Mutating a nanobody against an excisionase family DNA binding protein

The target is an excisionase family DNA binding protein: MGHRTEDTNQAGARTSTPFPRMLTMDDVQEILNLGKPMVYALLRSGEIKAAQFGPRGVWRVREDDLAAYIDAAYEKTAERIASGQVPDAEAAAED

The starting binder is a nanobody, numbered sequentially along its chain: ELQLVESGGGLVQAGGSLTVSCAASGSTSNIYAMGWSRQAPGKERELVAEINVLGTTNYADTVKGRFTISRDNAKNTLYLQMNSLKPEDTAMYYCAALLVGDEDDGLTEYWGQGTQVTVSG

This is the structural model for those sequences.
Amino acid sequence: MGHRTEDTNQAGARTSTPFPRMLTMDDVQEILNLGKPMVYALLRSGEIKAAQFGPRGVWRVREDDLAAYIDAAYEKTAERIASGQVPDAEAAAED
Amino acid sequence: ELQLVESGGGLVQAGGSLTVSCAASGSTSNIYAMGWSRQAPGKERELVAEINVLGTTNYADTVKGRFTISRDNAKNTLYLQMNSLKPEDTAMYYCAALLVGDEDDGLTEYWGQGTQVTVSG
């Protein structure tokens, strides 16, 4: 099946493609409002599901995998609030 | 550009304690991890302890339970608290940092000039 040029969309609506949208580390940094070292650490630890491409191993994250990480973080935060185990926010924000 | 300056080395008796410090200046917001390595005369340099931005630490087996690494992010200073020191801990202790670069997601390694720790007795 060819390119999606036949798809008709409302203004601002996205078109469907056979390949997922891949985010860079800079994109993840902007979306999460975190420093680059923290994003790197989250990718390298596997906490954010990601992949490395090419001979230098550049990091890329699928949009839906980042969304899943965000959802999981909300769940973890809700559990910590319910149990009274909220860590120091200043320590978590330090990059 | 990152600069690392170690301090706190010196002469200490076996069984004693000492804290070494590493002050970081410059591009400190790009630091992914920091650590301590040591080199005794005639020996290879070995990793002693490291800590990353998630707070994950790693220690050499020879120092586990005796040494504690920590970082004060407000002061951009890395610490190594060394307890129950042994003559075998005598070495030059080097601070190192791994910075995340802007391109290729690579890491750049920076080193201090080292601080001497000598354990007598």

All structures here are computed rather than measured, so read every effect on binding as a prediction.

The first mutant carries D102E in the binder's CDR3, where Asp102 makes a backbone hydrogen bond to target Lys36. Our model suggests that D102E has essentially no effect on recognition of the target. Glu102 keeps the bond, probably because a backbone contact depends little on side-chain length. The starting sequence remains the working design.

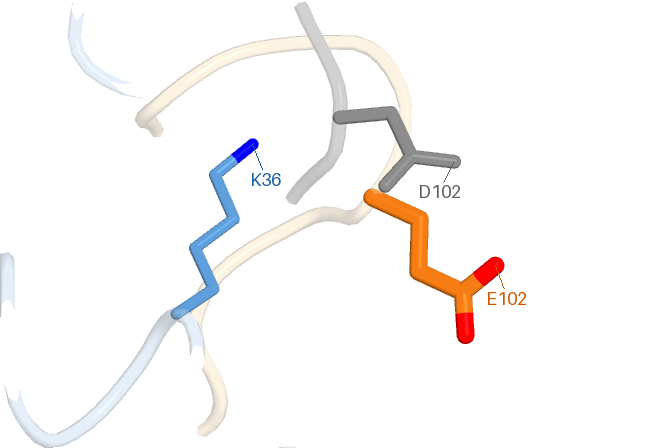
D102E beside target Lys36, with the old side chain gray, the new one orange and target residues blue. Dashes in these pictures mark polar contacts in a single prediction; the text counts only contacts that most of the models share.

M34L in CDR1, N52F in CDR2 and G106D in CDR3 replace residues with no stable target contact. For this binder, predicted association is disfavored relative to the working design. No reliable binding pose emerges. The mutations may disturb the shapes of the loops, but contacts offer no explanation.

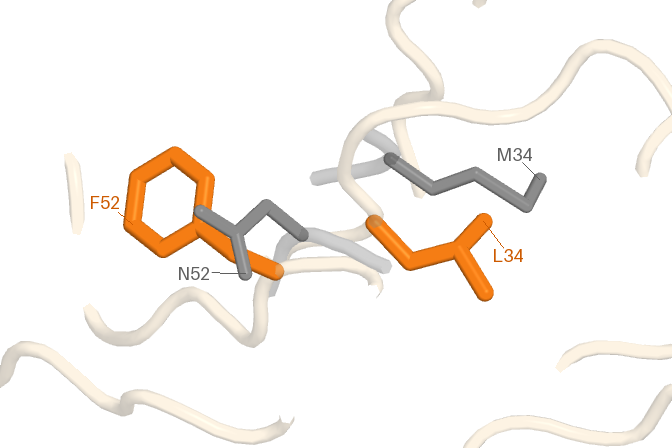
M34L and N52F, with no target residue close enough to draw.

Next come I31E, V53T and D102S. Binder Ile31 grazes target Pro37, Val53 in CDR2 rests against target Pro37 and Met38, and Asp102 bonds to target Lys36. Versus the working design, this mutant is predicted to bind much more weakly. Its placement is uncertain. Polar groups may suit the nonpolar proline and methionine poorly, though no single mutation can be blamed.

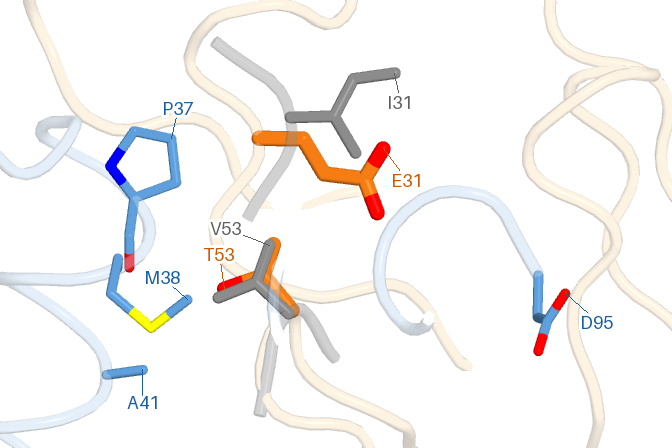
V53T and I31E with target Pro37, Met38, Ala41 and Asp95.

Another mutant combines Y32V, D102S and D105S. Binder Tyr32 lies against target Tyr40 and Ala41, Asp102 bonds to target Lys36, and Asp105 contacts target Met25 and Trp59, hydrogen bonding to the latter's backbone. Our model suggests that the combination hinders recognition. It yields no dependable pose, perhaps because the smaller side chains cover less of the target.

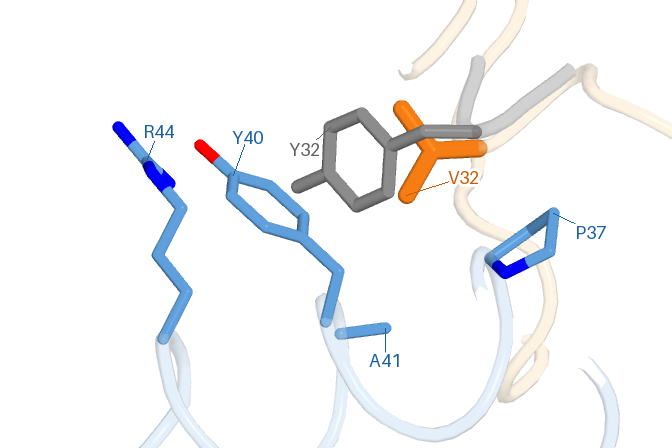
Y32V with target Pro37, Tyr40, Ala41 and Arg44.

Y32N, V53A and L107Q all face one target helix, where binder Tyr32 meets Tyr40 and Ala41, Val53 meets Pro37 and Met38, and Leu107 meets Tyr40. Computed association is strongly disfavored relative to the working design. The binder cannot be placed reliably, plausibly because each mutation removes nonpolar surface that covered the helix.

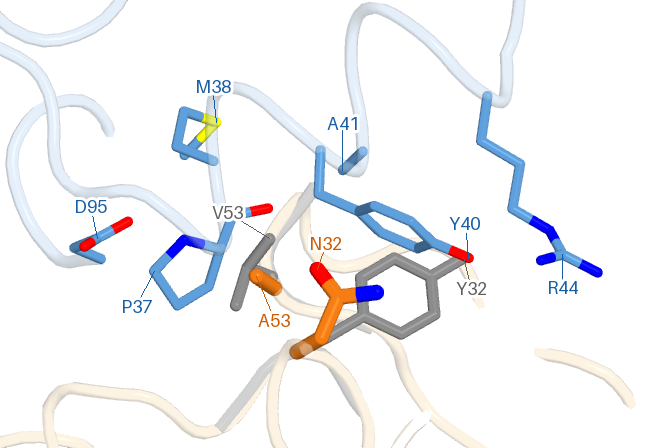
Y32N and V53A laid onto the earlier pose, with target Pro37, Met38, Tyr40, Ala41, Arg44 and Asp95.

Y32E alone exchanges the CDR1 ring against target Tyr40 and Ala41 for a carboxylate. This mutant is expected to bind more weakly than the working design. No clear pose results, and a flexible, charged side chain is probably a poor substitute for aromatic packing.

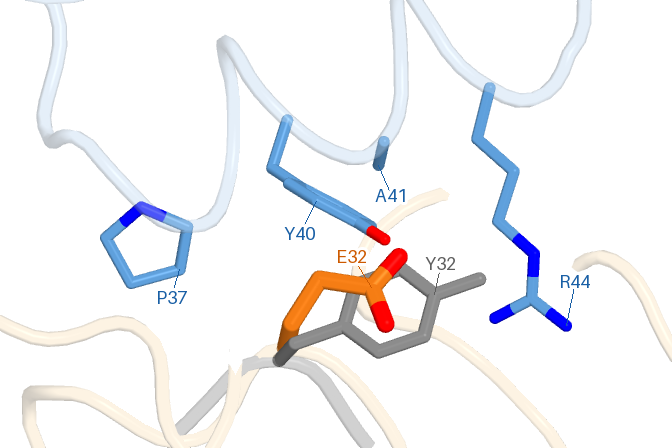
Y32E with target Pro37, Tyr40, Ala41 and Arg44.

N30P changes a CDR1 asparagine that only brushes target Pro37. Our model suggests that it impairs recognition. The pose is unresolved. With so little contact to lose, the likelier cause is that proline restricts the loop's backbone.

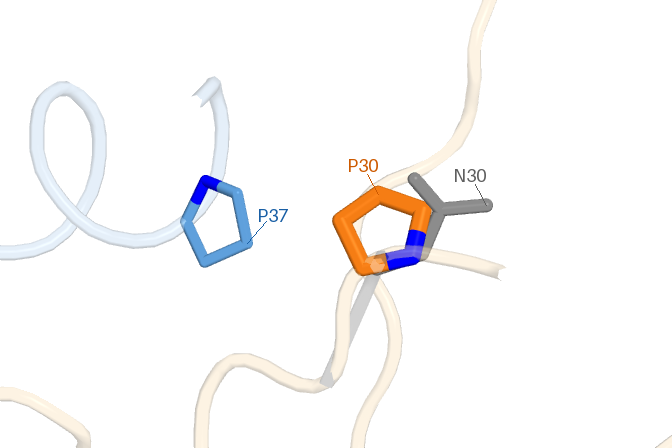
N30P beside target Pro37.

V100R, G101Y and D104S alter CDR3. Binder Val100 sits against target Lys36, Pro37 and Tyr40, Gly101 makes a backbone hydrogen bond to that lysine, and Asp104 forms a salt bridge with target Arg56. Predicted association is less favorable than for the working design. There is no trustworthy pose, but placing a positive charge near the lysine and removing the salt bridge could both contribute.

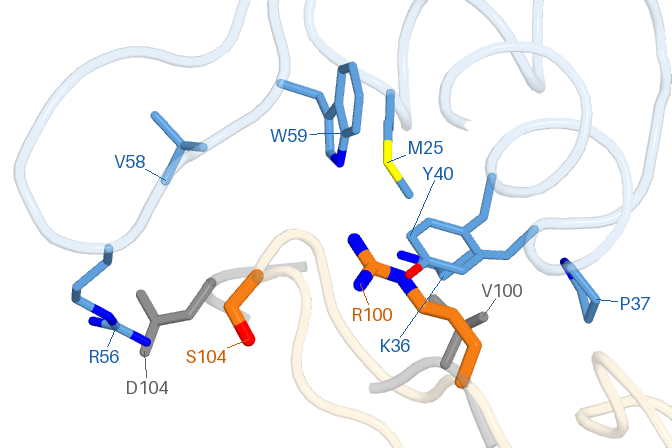
V100R and D104S with target Met25, Lys36, Pro37, Tyr40, Arg56, Val58 and Trp59.

Now take L54V, D102W and D104W. Binder Leu54 in CDR2 touches target Met38, Ala41 and Leu42, while Asp102 and Asp104 engage target Lys36 and Arg56, respectively. The mutant is predicted to bind about as well as the working design, which stays unchanged. In a shifted pose, Val54 reaches only target Met38, Val100 leaves target Pro37, and Trp102 keeps the backbone bond. Trp104 lies against target Met25, Gln29, Lys36, Val39 and Tyr40 and hydrogen bonds to Asp26. Its broad ring may offset the lost packing and salt bridge.

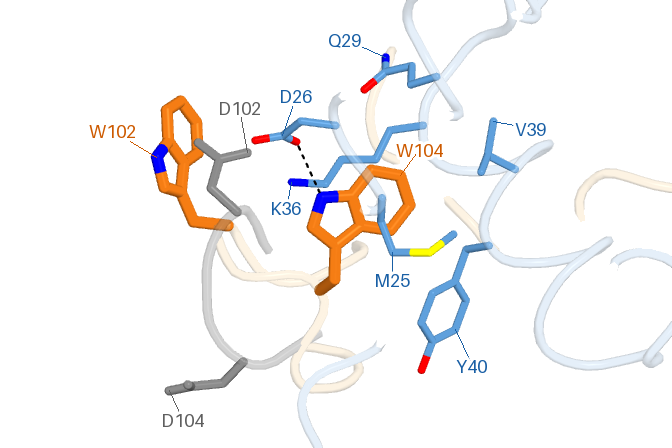
D104W and D102W, the old binder laid onto the new pose, with target Met25, Asp26, Gln29, Lys36, Val39 and Tyr40.

N30F, T56S and G101Y span the three CDRs. Binder Asn30 grazes target Pro37, Thr56 has no lasting contact, and Gly101 bonds through its backbone to target Lys36. Our model suggests that the combination enhances recognition, and it becomes the working design. Phe30 and Tyr101 only skim target Pro37 and Lys36, respectively, Ser56 stays clear, and Asp102 loses its backbone bond. However, binder Glu103 now nestles against target Met25 and hydrogen bonds to its backbone, despite nearing the negative target Asp26. The gain may come from a rearranged CDR3, though it cannot be assigned to one mutation.

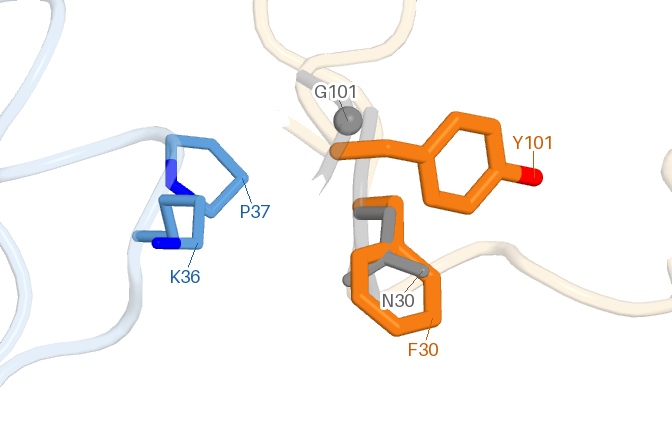
G101Y and N30F with target Lys36 and Pro37.

Y32I, L54Y and V100Y reshape the binder side chains that cover the target helix from Lys36 onward, including Met38, Tyr40 and Ala41. Modelled association is heavily disfavored relative to the working design. No convincing pose appears, suggesting that this surface needs particular shapes as well as nonpolar character.

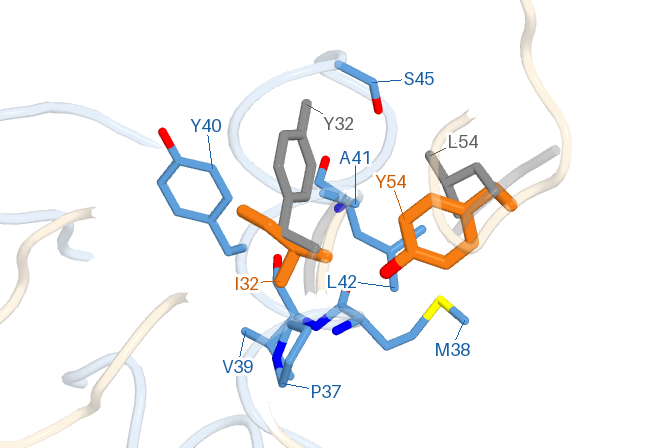
L54Y and Y32I laid onto the earlier pose, with target Pro37 through Leu42 and Ser45.

Y32F removes just the hydroxyl from the ring against target Tyr40 and Ala41. Versus the working design, this is predicted to be a far weaker binder. Phe32 keeps both contacts and adds target Arg44, and binder Glu103 gains target Thr24. Yet binder Glu103 and Asp105 both lose hydrogen bonds to target Trp59, so the hydroxyl may indirectly help position CDR3.

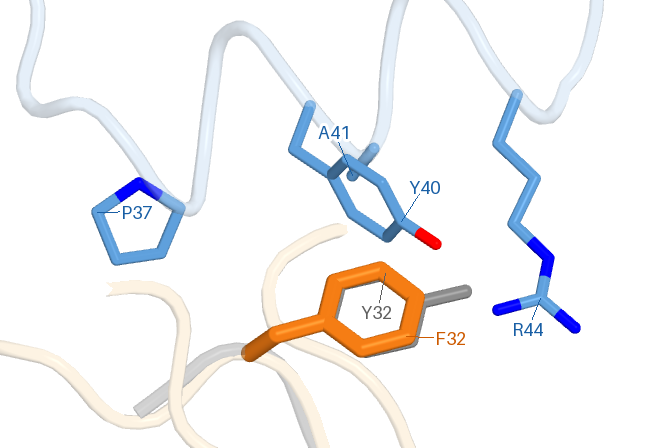
Y32F with target Pro37, Tyr40, Ala41 and Arg44.

I31F enlarges a CDR1 residue in light contact with target Pro37. Our model suggests that it greatly hinders recognition. Phe31 touches the proline just as lightly, but binder Glu103 loses its backbone bond with target Trp59, and Asp105 loses hydrogen bonds to target Tyr40 and Gln52. The ring may disturb how the loops sit together.

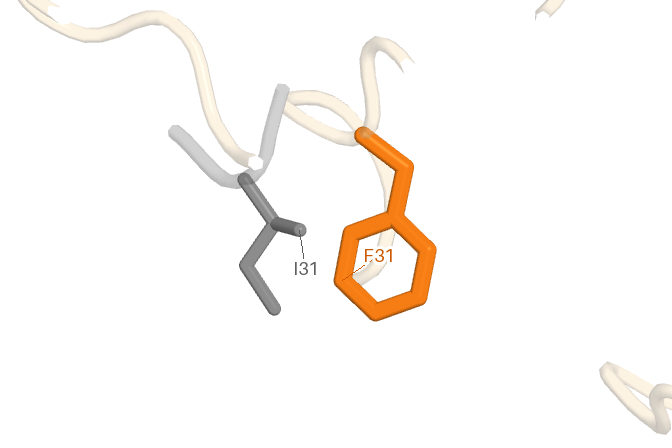
I31F, with no target residue close enough to draw.

D102R reverses the charge of a residue that now only brushes target Met25 and Lys36. Predicted association is favored over the working design, so D102R is carried forward. Arg102 lies near the likewise positive target Arg56, which does not explain the gain. One possibility is reduced repulsion within the binder's acidic stretch, which continues through Glu103, Asp104 and Asp105.

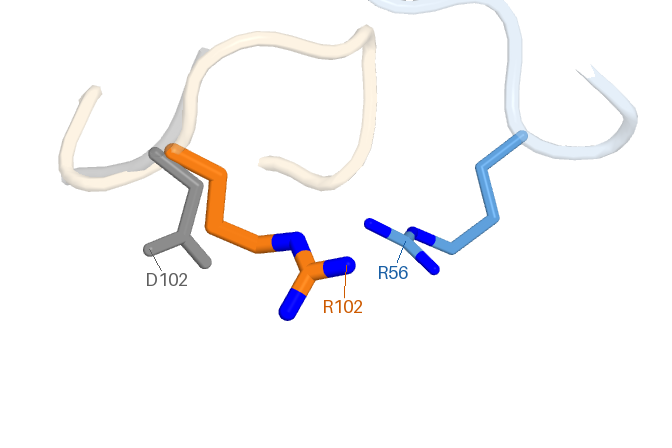
D102R beside target Arg56.

S29W, R102Q and E103W follow. Binder Ser29 skims target Pro37, and Arg102 neighbors target Arg56. Glu103 forms salt bridges with target Lys36 and Arg60 and bonds to the backbones of target Met25 and Trp59. This mutant is expected to bind far more weakly than the working design. Its pose is uncertain. Tryptophan cannot make those salt bridges, a likely cost, although the other mutations may contribute.

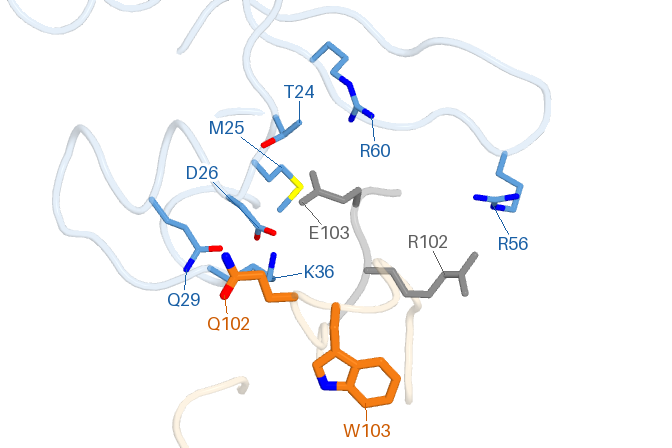
E103W and R102Q laid onto the earlier pose, with target residues including Met25, Lys36, Arg56 and Arg60.

D105Q puts a longer, neutral amide where the aspartate now hydrogen bonds to target Tyr40, Gln52 and Trp59. Our model suggests that it severely impairs recognition. Gln105 holds no stable contact, and the pose shifts, separating binder Val100 from target Pro37 and breaking the backbone bond between binder Glu103 and target Trp59. The short carboxylate probably anchors the loop.

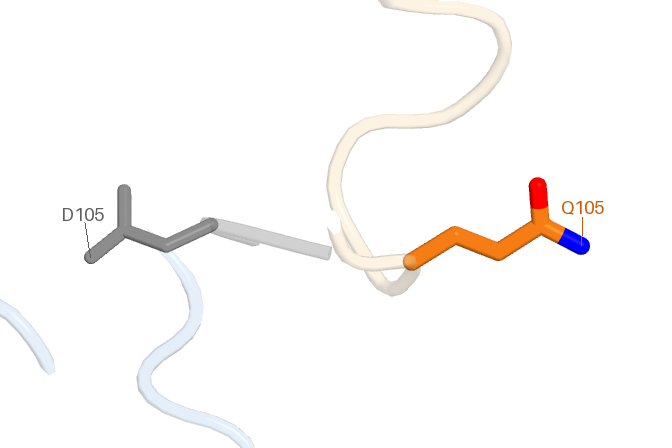
D105Q, the old binder laid onto the new pose, with no target residue close enough to draw.

F30Y adds a hydroxyl to the ring grazing target Pro37. Computed association is on par with the working design, which keeps Phe30. Tyr30 makes the same faint contact, so its hydroxyl seems to add little.

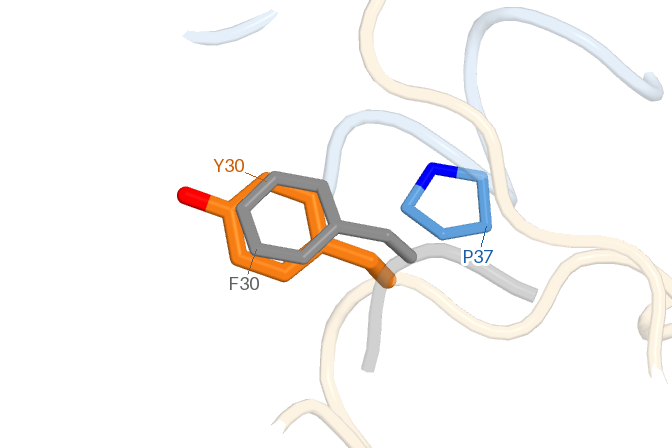
F30Y beside target Pro37.

Y32W, E103V and L107I change the binder's Tyr32 and Leu107, both against target Tyr40, and the glutamate bridging target Lys36 and Arg60. Versus the working design, this mutant is predicted to be much the weaker binder. No reliable pose is found. Losing the charge and altering the fit around the target tyrosine could both matter.

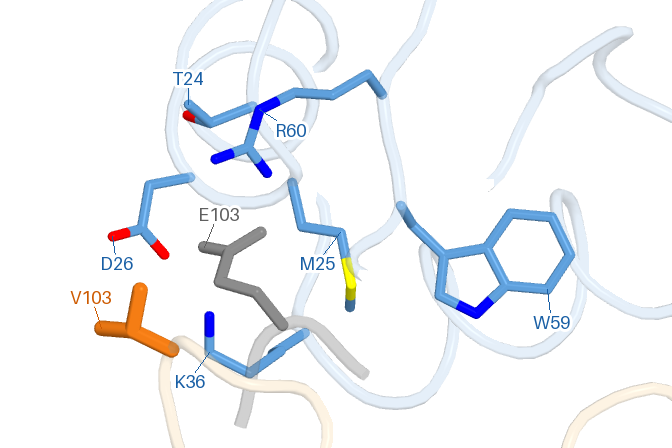
E103V laid onto the earlier pose, with target residues including Met25, Lys36, Trp59 and Arg60.

I31H places a polar ring where isoleucine brushes target Pro37. Our model suggests that it sharply hinders recognition. The binder has no settled placement. Together with I31F, this hints that the branched aliphatic side chain supports the binder's own loop structure.

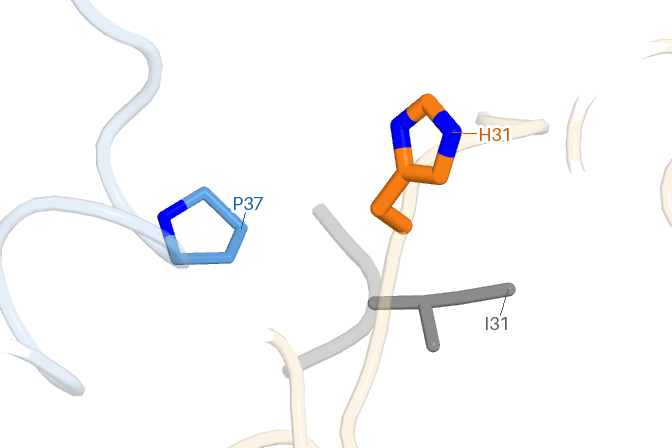
I31H laid onto the earlier pose, beside target Pro37.

The best design carries N30F, T56S, G101Y and D102R. It has a confidently modelled interface and is predicted to bind far better than the start.

Its sequence is: ELQLVESGGGLVQAGGSLTVSCAASGSTSFIYAMGWSRQAPGKERELVAEINVLGSTNYADTVKGRFTISRDNAKNTLYLQMNSLKPEDTAMYYCAALLVYREDDGLTEYWGQGTQVTVSG

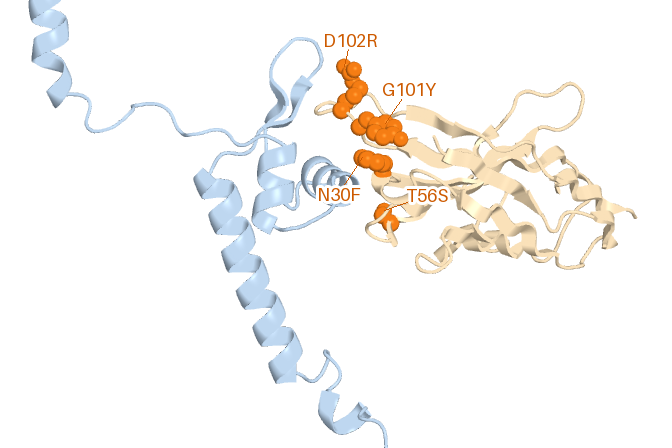
The final complex, with the target pale blue, the binder pale orange and side chains that differ from the start as orange spheres.

Against this target, the predictions favor closely fitted packing on the helix bearing Pro37, Met38, Tyr40 and Ala41. The binder supplies it through Tyr32, hydroxyl included, and the aliphatic Val53, Leu54, Val100 and Leu107. They also favor acidic CDR3 side chains: Glu103 for target Lys36 and Arg60, and the short Asp105 for target Tyr40, Gln52 and Trp59. Binder Asp104 pairs with target Arg56, although tryptophan there is tolerated in one combination.

Binder positions 30 and 102 allow more freedom, with phenylalanine or tyrosine suiting the former and arginine favored at the latter. The predictions argue against proline at 30, rings at 31, replacing Tyr32, making the helix-facing residues polar, and any change that loosens the hydrogen bonds between CDR3 and target Trp59.